User: Here are an OmpA-like domain-containing protein from Pseudomonadota, possibly just one domain of it, and a nanobody designed against it.

Target: MTPTGRTRIDNTLAELKSSGIRLRSISIVGHTDPIGSLEFNQRLSVARANSVRDYLVAQGVPANIIQTEGRGPSELKVTEADCRAQGKAKNRTALIACYEPNRRVDIRAAGEQGG

Starting nanobody: EVQLVESGGGLVQAGESLRLSCAASGSLSGILDMGWYRQPPGKQREGVAAILFLGGTLYAESVKGRFAISKANAKNTVYLQMNSLRPEDTAVYYCKVALSSSSYWGQGTQVTVSS

Co-folded model of the target and the binder:
């Protein structure tokens, strides 16, 4: 098994398993920065969410409780205005680096205390 | 913390092929996907291809069927096989590695396709 790409997801899964919570739903939302076309970014955000879902299923999570969605660059944590205010938009390369926090996957789980 | 080195660019004639590689090193835990973007002369950087950590692939419509992305996990290296090159593929090609809450870019390799 490669060590790449899975450590943070593994930590989240282990935390959920140890909590005694019986999982009722998991929501996975992929995001991108605004670099590139909207069409490519939308497809990438969906692919990221689905890749995480497929990993969780391989680790024993039932597929029927997992919902995935891609939102492309529609929910930015860091905007161009934020980057300019921080002096991180001096050139294209700096701006692209400043957008880094937008490139993420959000995972939310809900459940009940198991008995 | 993560360094990316692209190679394989050059000058070719339309119809020819090139293979780009991108070797990643440093703190690589948590990779979600790796991919290629390109910046044509006078245009904004656009997505070309991505490979997700479980192996799924995504391509821009303009390169689908001509380009193929692959990876060698043991080397933390991603490749872009570019076949049937056209003058409009001329661009600086950038490797990108996305982690769950961060990403990194290479410095770029020039691909020039003459007619």
């Amino acid at each position: 098994m490669t060590p790449t790409g899975r450590t943070r997801i593994d930590n989240t899964l282990a935390e959920l398993k140890s909590s005694g919570i019986r999982l009722r739903s998991i929501s996975i939302v992929g995001h991108t920065d605004p670099i590139g076309s909207l069409e490519f970014n939308q497809r990438l955000s969906v692919a990221r969410a689905n890749s995480v879902r497929d990993y969780l299923v391989a680790q024993g999570v039932p597929a029927n409780i997992i919902q995935t969605e891609g939102r492309g660059p529609s929910e930015l944590k860091v905007t161009e205005a934020d980057c300019r205010a921080q002096g991180k938009a001096k050139n294209r390369t700096a701006l692209i680096a400043c957008y880094e926090p937008n490139r993420r996957v959000d995972i939310r789980a809900a459940g009940e205390q198991g008995g | 913390e993560v360094q990316l080195v692209e190679s394989g660019g050059g000058l070719v004639q339309a119809g020819e092929s090139l293979r780009l590689s991108c070797a990643a090193s440093g703190s690589l835990s948590g990779i979600l996907d790796m991919g290629w973007y390109r910046q044509p002369p006078g245009k904004q950087r656009e997505g070309v291809a991505a490979i997700l950590f479980l192996g799924g692939t995504l391509y821009a419509e303009s390169v689908k069927g001509r380009f193929a992305i692959s990876k060698a996990n043991a080397k933390n290296t991603v490749y872009l096989q570019m076949n049937s090159l056209r003058p409009e593929d001329t661009a600086v090609y950038y490797c990108k590695v996305a982690l769950s809450s961060s990403s990194y870019w290479g410095q770029g390799t020039q691909v020039t396709v003459s007619s």

Where do they meet?

Reply: The site spans the target's N-terminal segment, the helix carrying Phe40, Arg48 and Tyr55, the loop around Ile35, and a patch including Ile96, Glu100 and Arg103. All three CDRs and some framework residues take part. Numbering is sequential along each chain, with no antibody scheme. All structures and statements about binding here are computed rather than measured. Each variant is built on and compared with the reference, the best design so far.

User: What does Ala98Leu do? This CDR3 alanine only grazes target Arg48.

Reply: Predicted affinity rises, and the variant becomes the reference. Leu98 packs against target Arg48 and Arg103. Arginine has a hydrocarbon stretch beneath its charged tip, and leucine probably covers surface that alanine cannot reach.

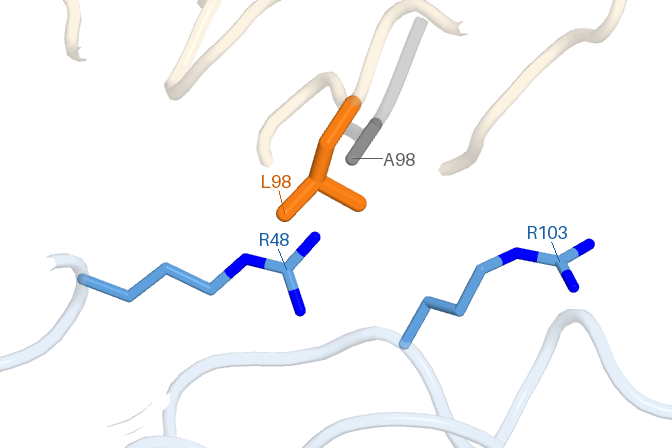
Ala98Leu beside target Arg48 and Arg103, with the old side chain gray, the new one orange and target residues blue. Throughout, dashed lines are the polar contacts of just the one model drawn; the discussion ignores those that don't recur across predictions.

User: In CDR1, Leu32 rests against target Arg6. What about Leu32Arg?

Reply: Predicted affinity falls sharply, and the nanobody has no reliable placement. A longer, positive side chain may fit poorly beside the target's own arginine.

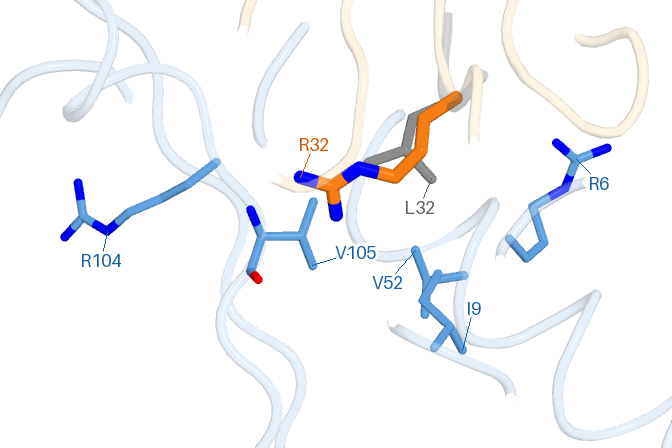
Leu32Arg overlaid on the earlier pose, near target Arg6, Ile9 and Val105.

User: And Leu54Trp, at the CDR2 leucine that packs against target Asp54?

Reply: Predicted affinity is about level, so Leu54 stays. Tryptophan reaches target Ser51, Asp54, Tyr55 and Ala58 and adds hydrogen bonds. However, binder Arg45 loses its backbone bond to target Gly36, and binder Phe53 leaves target Ser51. Gains and losses may cancel.

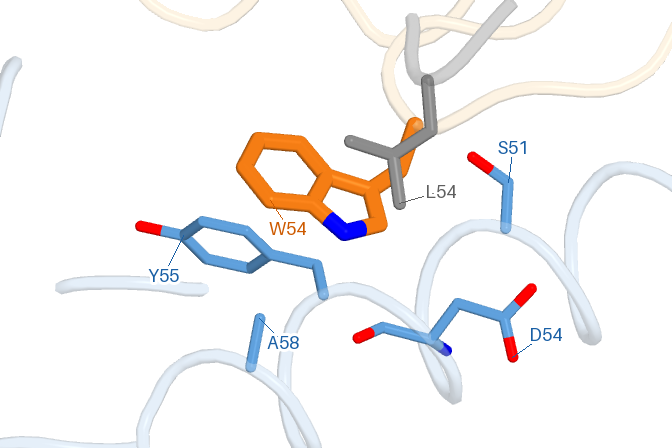
Leu54Trp with target Ser51, Asp54, Tyr55 and Ala58.

User: How does Leu32Trp fare, back at the contact with target Arg6?

Reply: There is a large fall in predicted affinity, with no dependable docking. Since arginine and tryptophan both do badly, size may matter more here than charge.

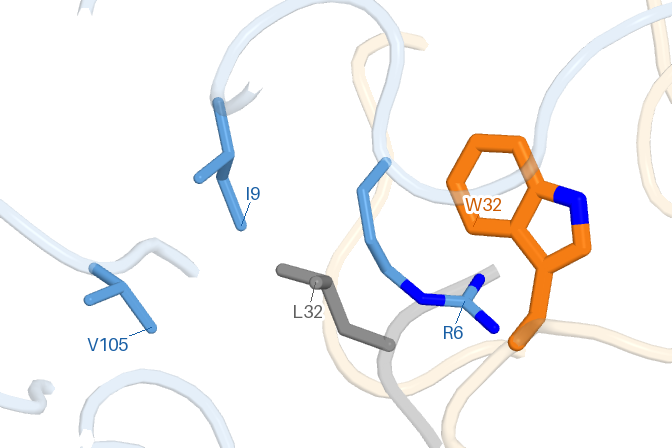
Leu32Trp superimposed on the earlier pose, near target Arg6, Ile9 and Val105.

User: The binder's Asp33, in CDR1, packs against target Arg48 and forms a salt bridge with it. What happens with Asp33Gly?

Reply: Predicted affinity falls steeply, and the binding position becomes uncertain. Glycine has no side chain to pair with Arg48, which suggests the salt bridge is an anchor.

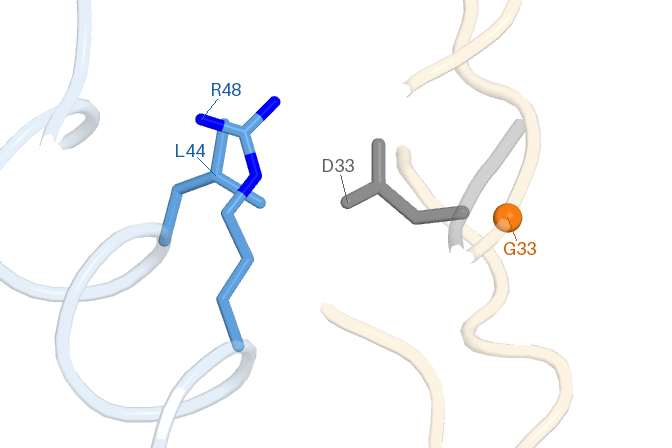
Asp33Gly overlaid on the earlier pose, beside target Leu44 and Arg48.

User: What about Leu54Pro, again replacing the leucine against target Asp54?

Reply: Predicted affinity falls a long way, and no convincing complex emerges. Proline restricts the backbone and lacks an amide hydrogen, so it may distort CDR2.

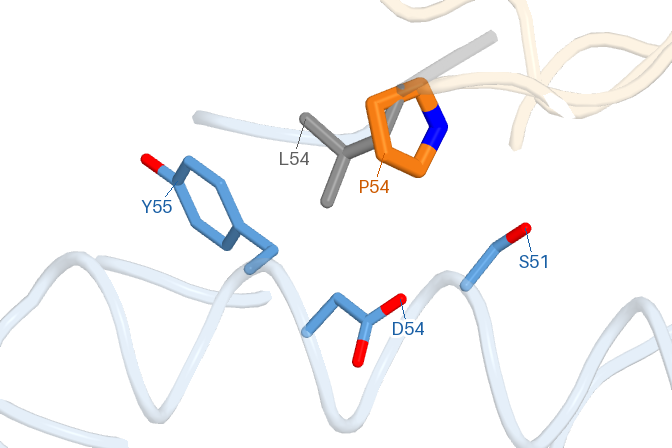
Leu54Pro near target Ser51, Asp54 and Tyr55.

User: Suppose Ile31Val and Leu52Met come together. Ile31's backbone bonds to target Arg6, while Leu52 in CDR2 lies on target Ala47, Arg48 and Ser51.

Reply: Predicted affinity rises, and both mutations enter the reference. Val31 and Met52 keep the same partners, so the contacts do not explain the gain. Flexible methionine might settle better against the helix, but neither mutation can be credited separately.

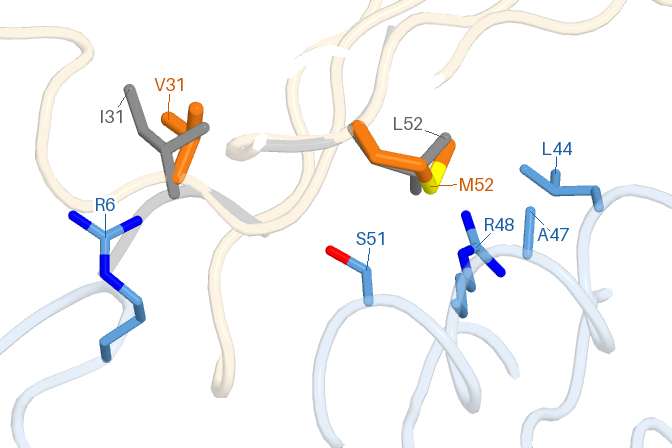
Ile31Val and Leu52Met with target Arg6, Ala47, Arg48 and Ser51.

User: What does Asp33Gln do at the binder's salt bridge to target Arg48?

Reply: It brings a steep fall in predicted affinity and leaves the pose unresolved. Glutamine can form hydrogen bonds but is longer and uncharged. Together with the glycine result, this points to a need for the negative charge.

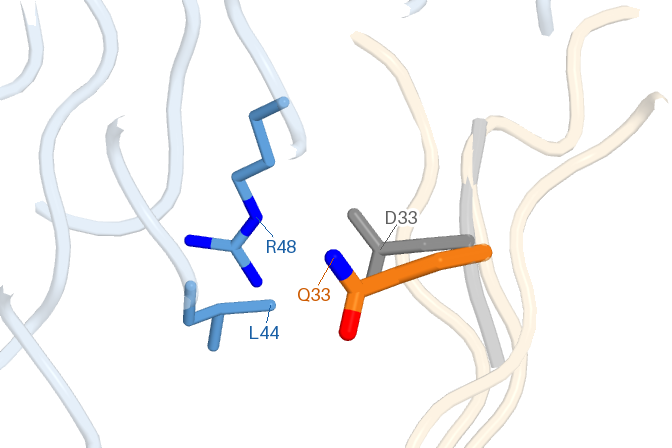
Asp33Gln superimposed on the earlier pose, beside target Leu44 and Arg48.

User: Leu99 in CDR3 packs against target Thr4 and Gly5. How does Leu99Ile compare?

Reply: Predicted affinity falls heavily. Ile99 only brushes target Thr2 and Gly5. Isoleucine is the same size but branches closer to the backbone, which probably spoils the fit against this segment.

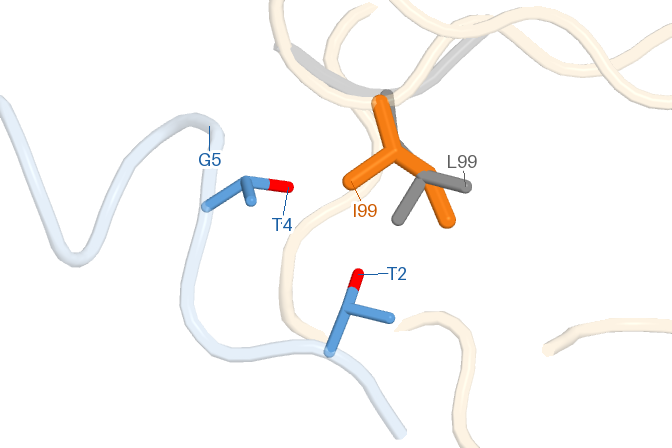
Leu99Ile with target Thr2, Thr4 and Gly5.

User: And Met52Ile with Leu54Ile? Met52 covers target Ala47, Arg48 and Ser51, and Leu54 now touches target Asp54 and Tyr55.

Reply: The pair makes predicted affinity fall sharply, with no trustworthy pose. Branching near the backbone could crowd CDR2 against the helix, though either mutation might be responsible.

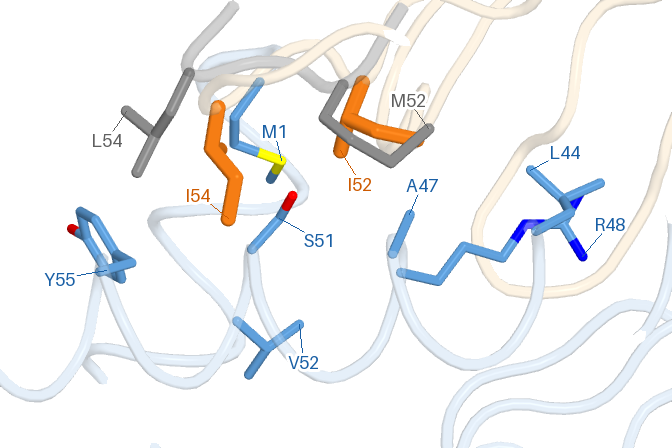
Met52Ile and Leu54Ile near target Ala47, Arg48, Ser51 and Tyr55.

User: What about Leu58Arg? This CDR2 leucine sits against target Phe40, Arg43 and Leu44.

Reply: Predicted affinity falls greatly, and the nanobody finds no clear placement. The likely cost is putting a positive charge on a largely hydrophobic patch, right beside Arg43.

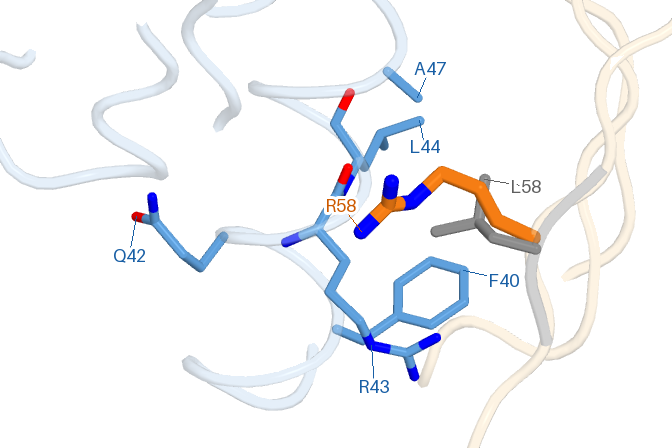
Leu58Arg overlaid on the earlier pose, near target Phe40, Arg43 and Leu44.

User: Take Leu98Gly with Ser101Ala. Leu98 packs against target Arg48 and Arg103, while Ser101 skims target Arg8 and Glu100.

Reply: A large fall in predicted affinity follows. Gly98 hardly reaches Arg48, and Ala101 makes only glancing contacts. Losing the leucine's packing is a plausible cause, but the two effects cannot be separated.

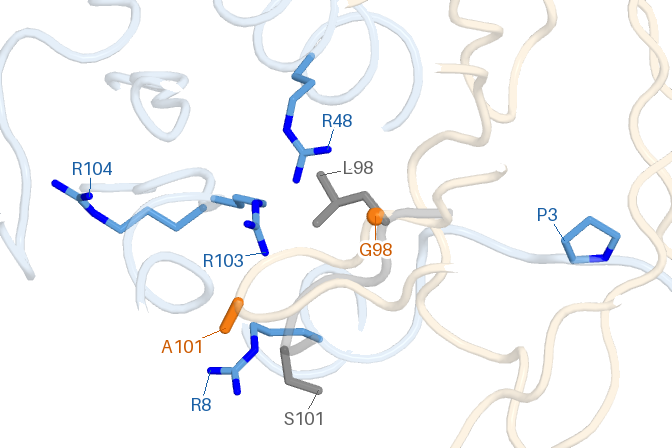
Leu98Gly and Ser101Ala with target Arg8, Arg48, Arg103 and Arg104.

User: The binder's Ser103, in CDR3, hydrogen-bonds to target Arg103 and, through its backbone, to target Glu100. What does Ser103His do?

Reply: Predicted affinity falls substantially. Histidine bonds to and packs against Arg103, but the Glu100 bond disappears, and binder Arg45 stops packing on target Ile35. The larger ring may push this side of the nanobody out of place.

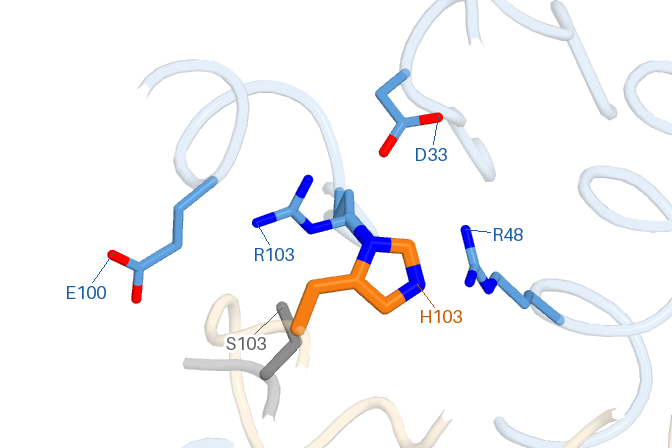
Ser103His with target Asp33, Arg48, Glu100 and Arg103.

User: And Lys96Asp? This CDR3 lysine lies close to target Arg48 and Arg103, which share its charge.

Reply: Predicted affinity rises, and Asp96 joins the reference. It packs against target Arg103 and forms a salt bridge with it. Binder Ser103 and Trp105 also gain packing on that arginine, and Ser103 adds a hydrogen bond to target Glu100. Turning repulsion into attraction probably explains the gain, even though the starting lysine had a salt bridge to target Asp33.

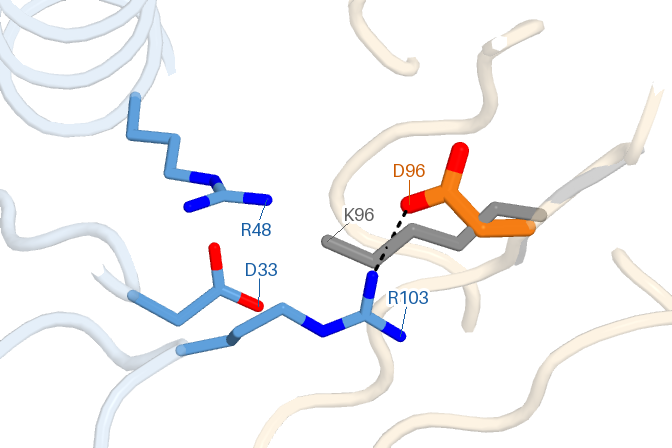
Lys96Asp with target Asp33, Arg48 and Arg103.

User: What about Ser103Glu? The serine now bonds to target Glu100 through both backbone and side chain, besides bonding to and packing on target Arg103.

Reply: Predicted affinity falls steeply. Glutamate forms a salt bridge with Arg103 but loses the Glu100 bonds, and binder Asp33 loses its packing on target Arg48. As with histidine, a larger residue seems unable to reproduce serine's fit. Repulsion from Glu100 may add to the cost.

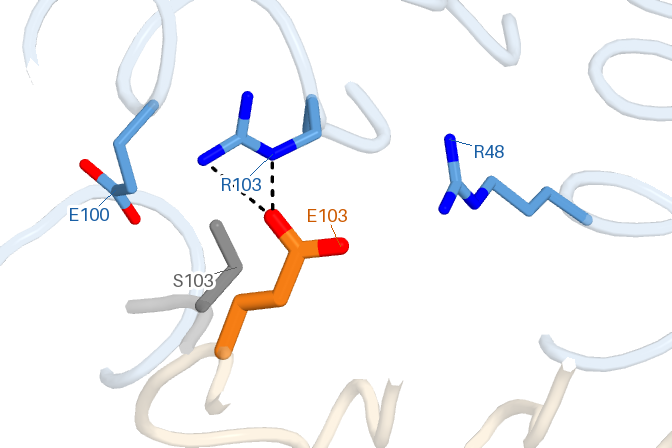
Ser103Glu with target Arg48, Glu100 and Arg103.

User: Consider Leu98Ser with Ser100Ala. Leu98 now contacts target Arg48, Arg103 and Arg104, and Ser100 bonds to target Arg8 and the backbone of Gly5.

Reply: Together they cause a major fall in predicted affinity. Ser98 hydrogen-bonds to Arg48 and Arg103, Ala100 makes a backbone bond with target Val105 instead, and binder Ser103 loses a bond to target Glu100. The new bonds apparently cannot replace the lost packing and bonds, though each mutation's share is unknown.

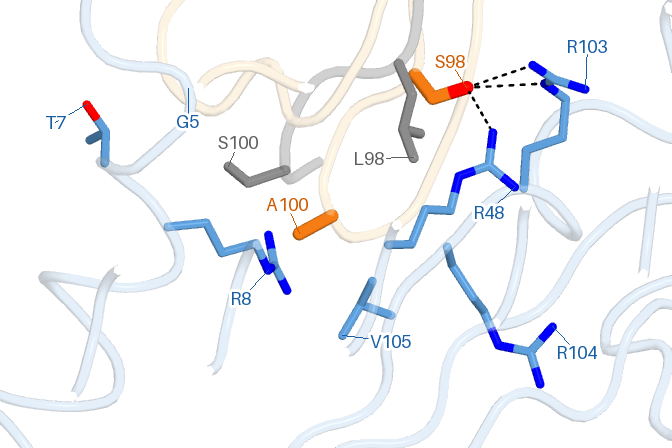
Leu98Ser and Ser100Ala with target Gly5, Arg8, Arg48, Arg103 and Val105.

User: Ser102 in CDR3 has only slight contact with target Glu100. How does Ser102Phe fare?

Reply: Predicted affinity falls sharply. The ring likewise just grazes Glu100, while binder Ser103 stops packing on target Arg103. The loop may shift, but these small contact changes do not fully explain so large a loss.

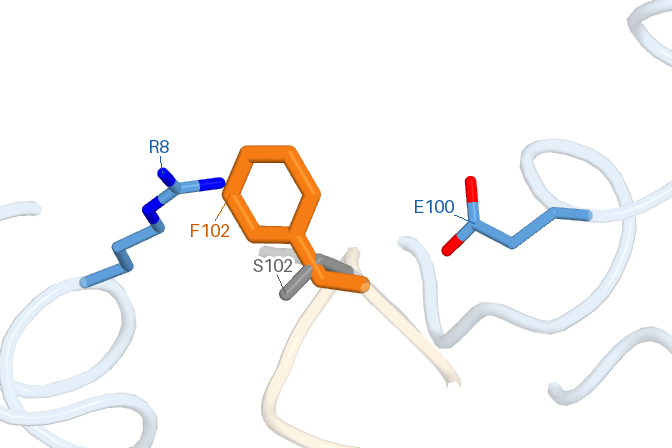
Ser102Phe near target Arg8 and Glu100.

User: And Gly30Asp, where CDR1 lightly touches target Gly5 and Arg6?

Reply: Predicted affinity is essentially unchanged, so Gly30 stays. Aspartate packs against target Arg6 and Thr7 and bonds to the backbone of Thr7 and Arg8. The cost of taking its charge partly out of water may offset those contacts.

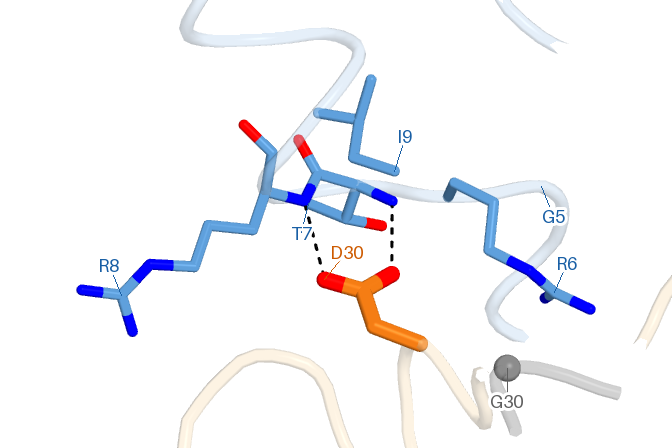
Gly30Asp with target Gly5, Arg6, Thr7 and Arg8.

User: What does Tyr104Asn do? This CDR3 tyrosine scarcely meets target Arg103.

Reply: Predicted affinity falls by a wide margin. Asn104 has no stable target contact, binder Arg45 loses its hold on target Ile35 and Gly36, and Leu98 comes off target Arg48. The tyrosine may support the shape of CDR3, and so position other residues.

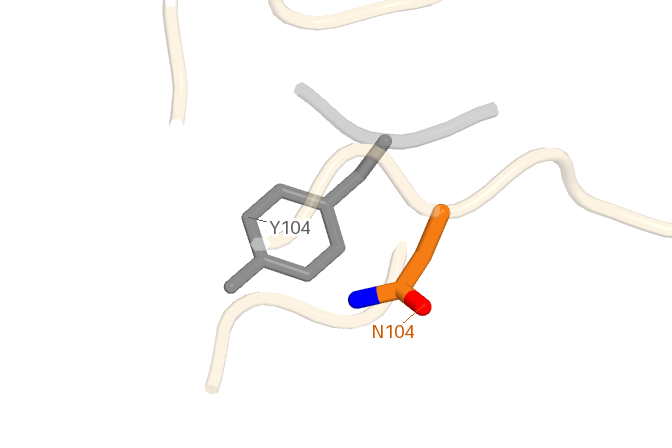
Tyr104Asn with the old binder overlaid on the new pose and no target residue near enough to draw.

User: Which design is best overall?

Reply: The one carrying Ile31Val, Leu52Met, Lys96Asp and Ala98Leu. Its predicted affinity is far above that of the starting nanobody, and its interface is modelled with confidence.

Final nanobody: EVQLVESGGGLVQAGESLRLSCAASGSLSGVLDMGWYRQPPGKQREGVAAIMFLGGTLYAESVKGRFAISKANAKNTVYLQMNSLRPEDTAVYYCDVLLSSSSYWGQGTQVTVSS

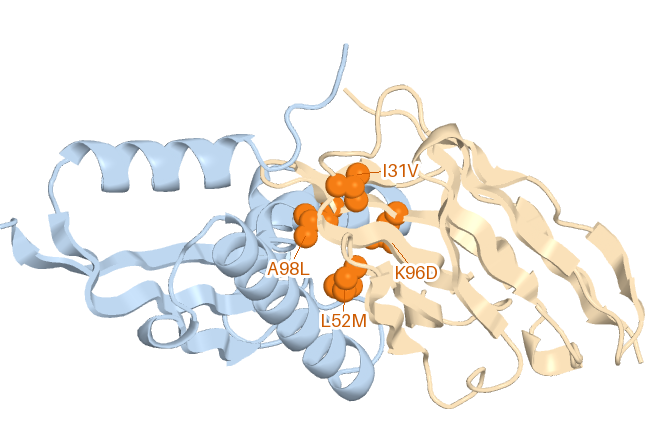
The whole final complex, with the target pale blue, the binder pale orange and side chains that differ from the start as orange spheres.

User: What does this target want from a binder?

Reply: The predictions favor a binder that meets target Arg48 and Arg103 with both charge and packing. Binder Asp33 and Asp96 supply the salt bridges, and Leu98 lies against both arginines.

Along the target helix, they favor hydrophobic side chains: Met52 on Ala47, Arg48 and Ser51, Phe53 by Tyr55, and Leu58 on the Phe40 patch. Binder position 54 takes leucine or tryptophan. Against the target's N-terminal segment, leucine is preferred at binder positions 32 and 99. A small, hydrogen-bonding serine suits binder position 103, between target Glu100 and Arg103, while framework Arg45 and Trp105 cover target Ile35 and Ile96.

They disfavor positive charge at binder positions 32, 58 and 96, loss of the acid at 33, proline at 54, and extra bulk at 32, 102 or 103. They also favor keeping Tyr104, despite its slight contact. Extra contacts alone do not ensure higher predicted affinity, especially when they displace existing ones.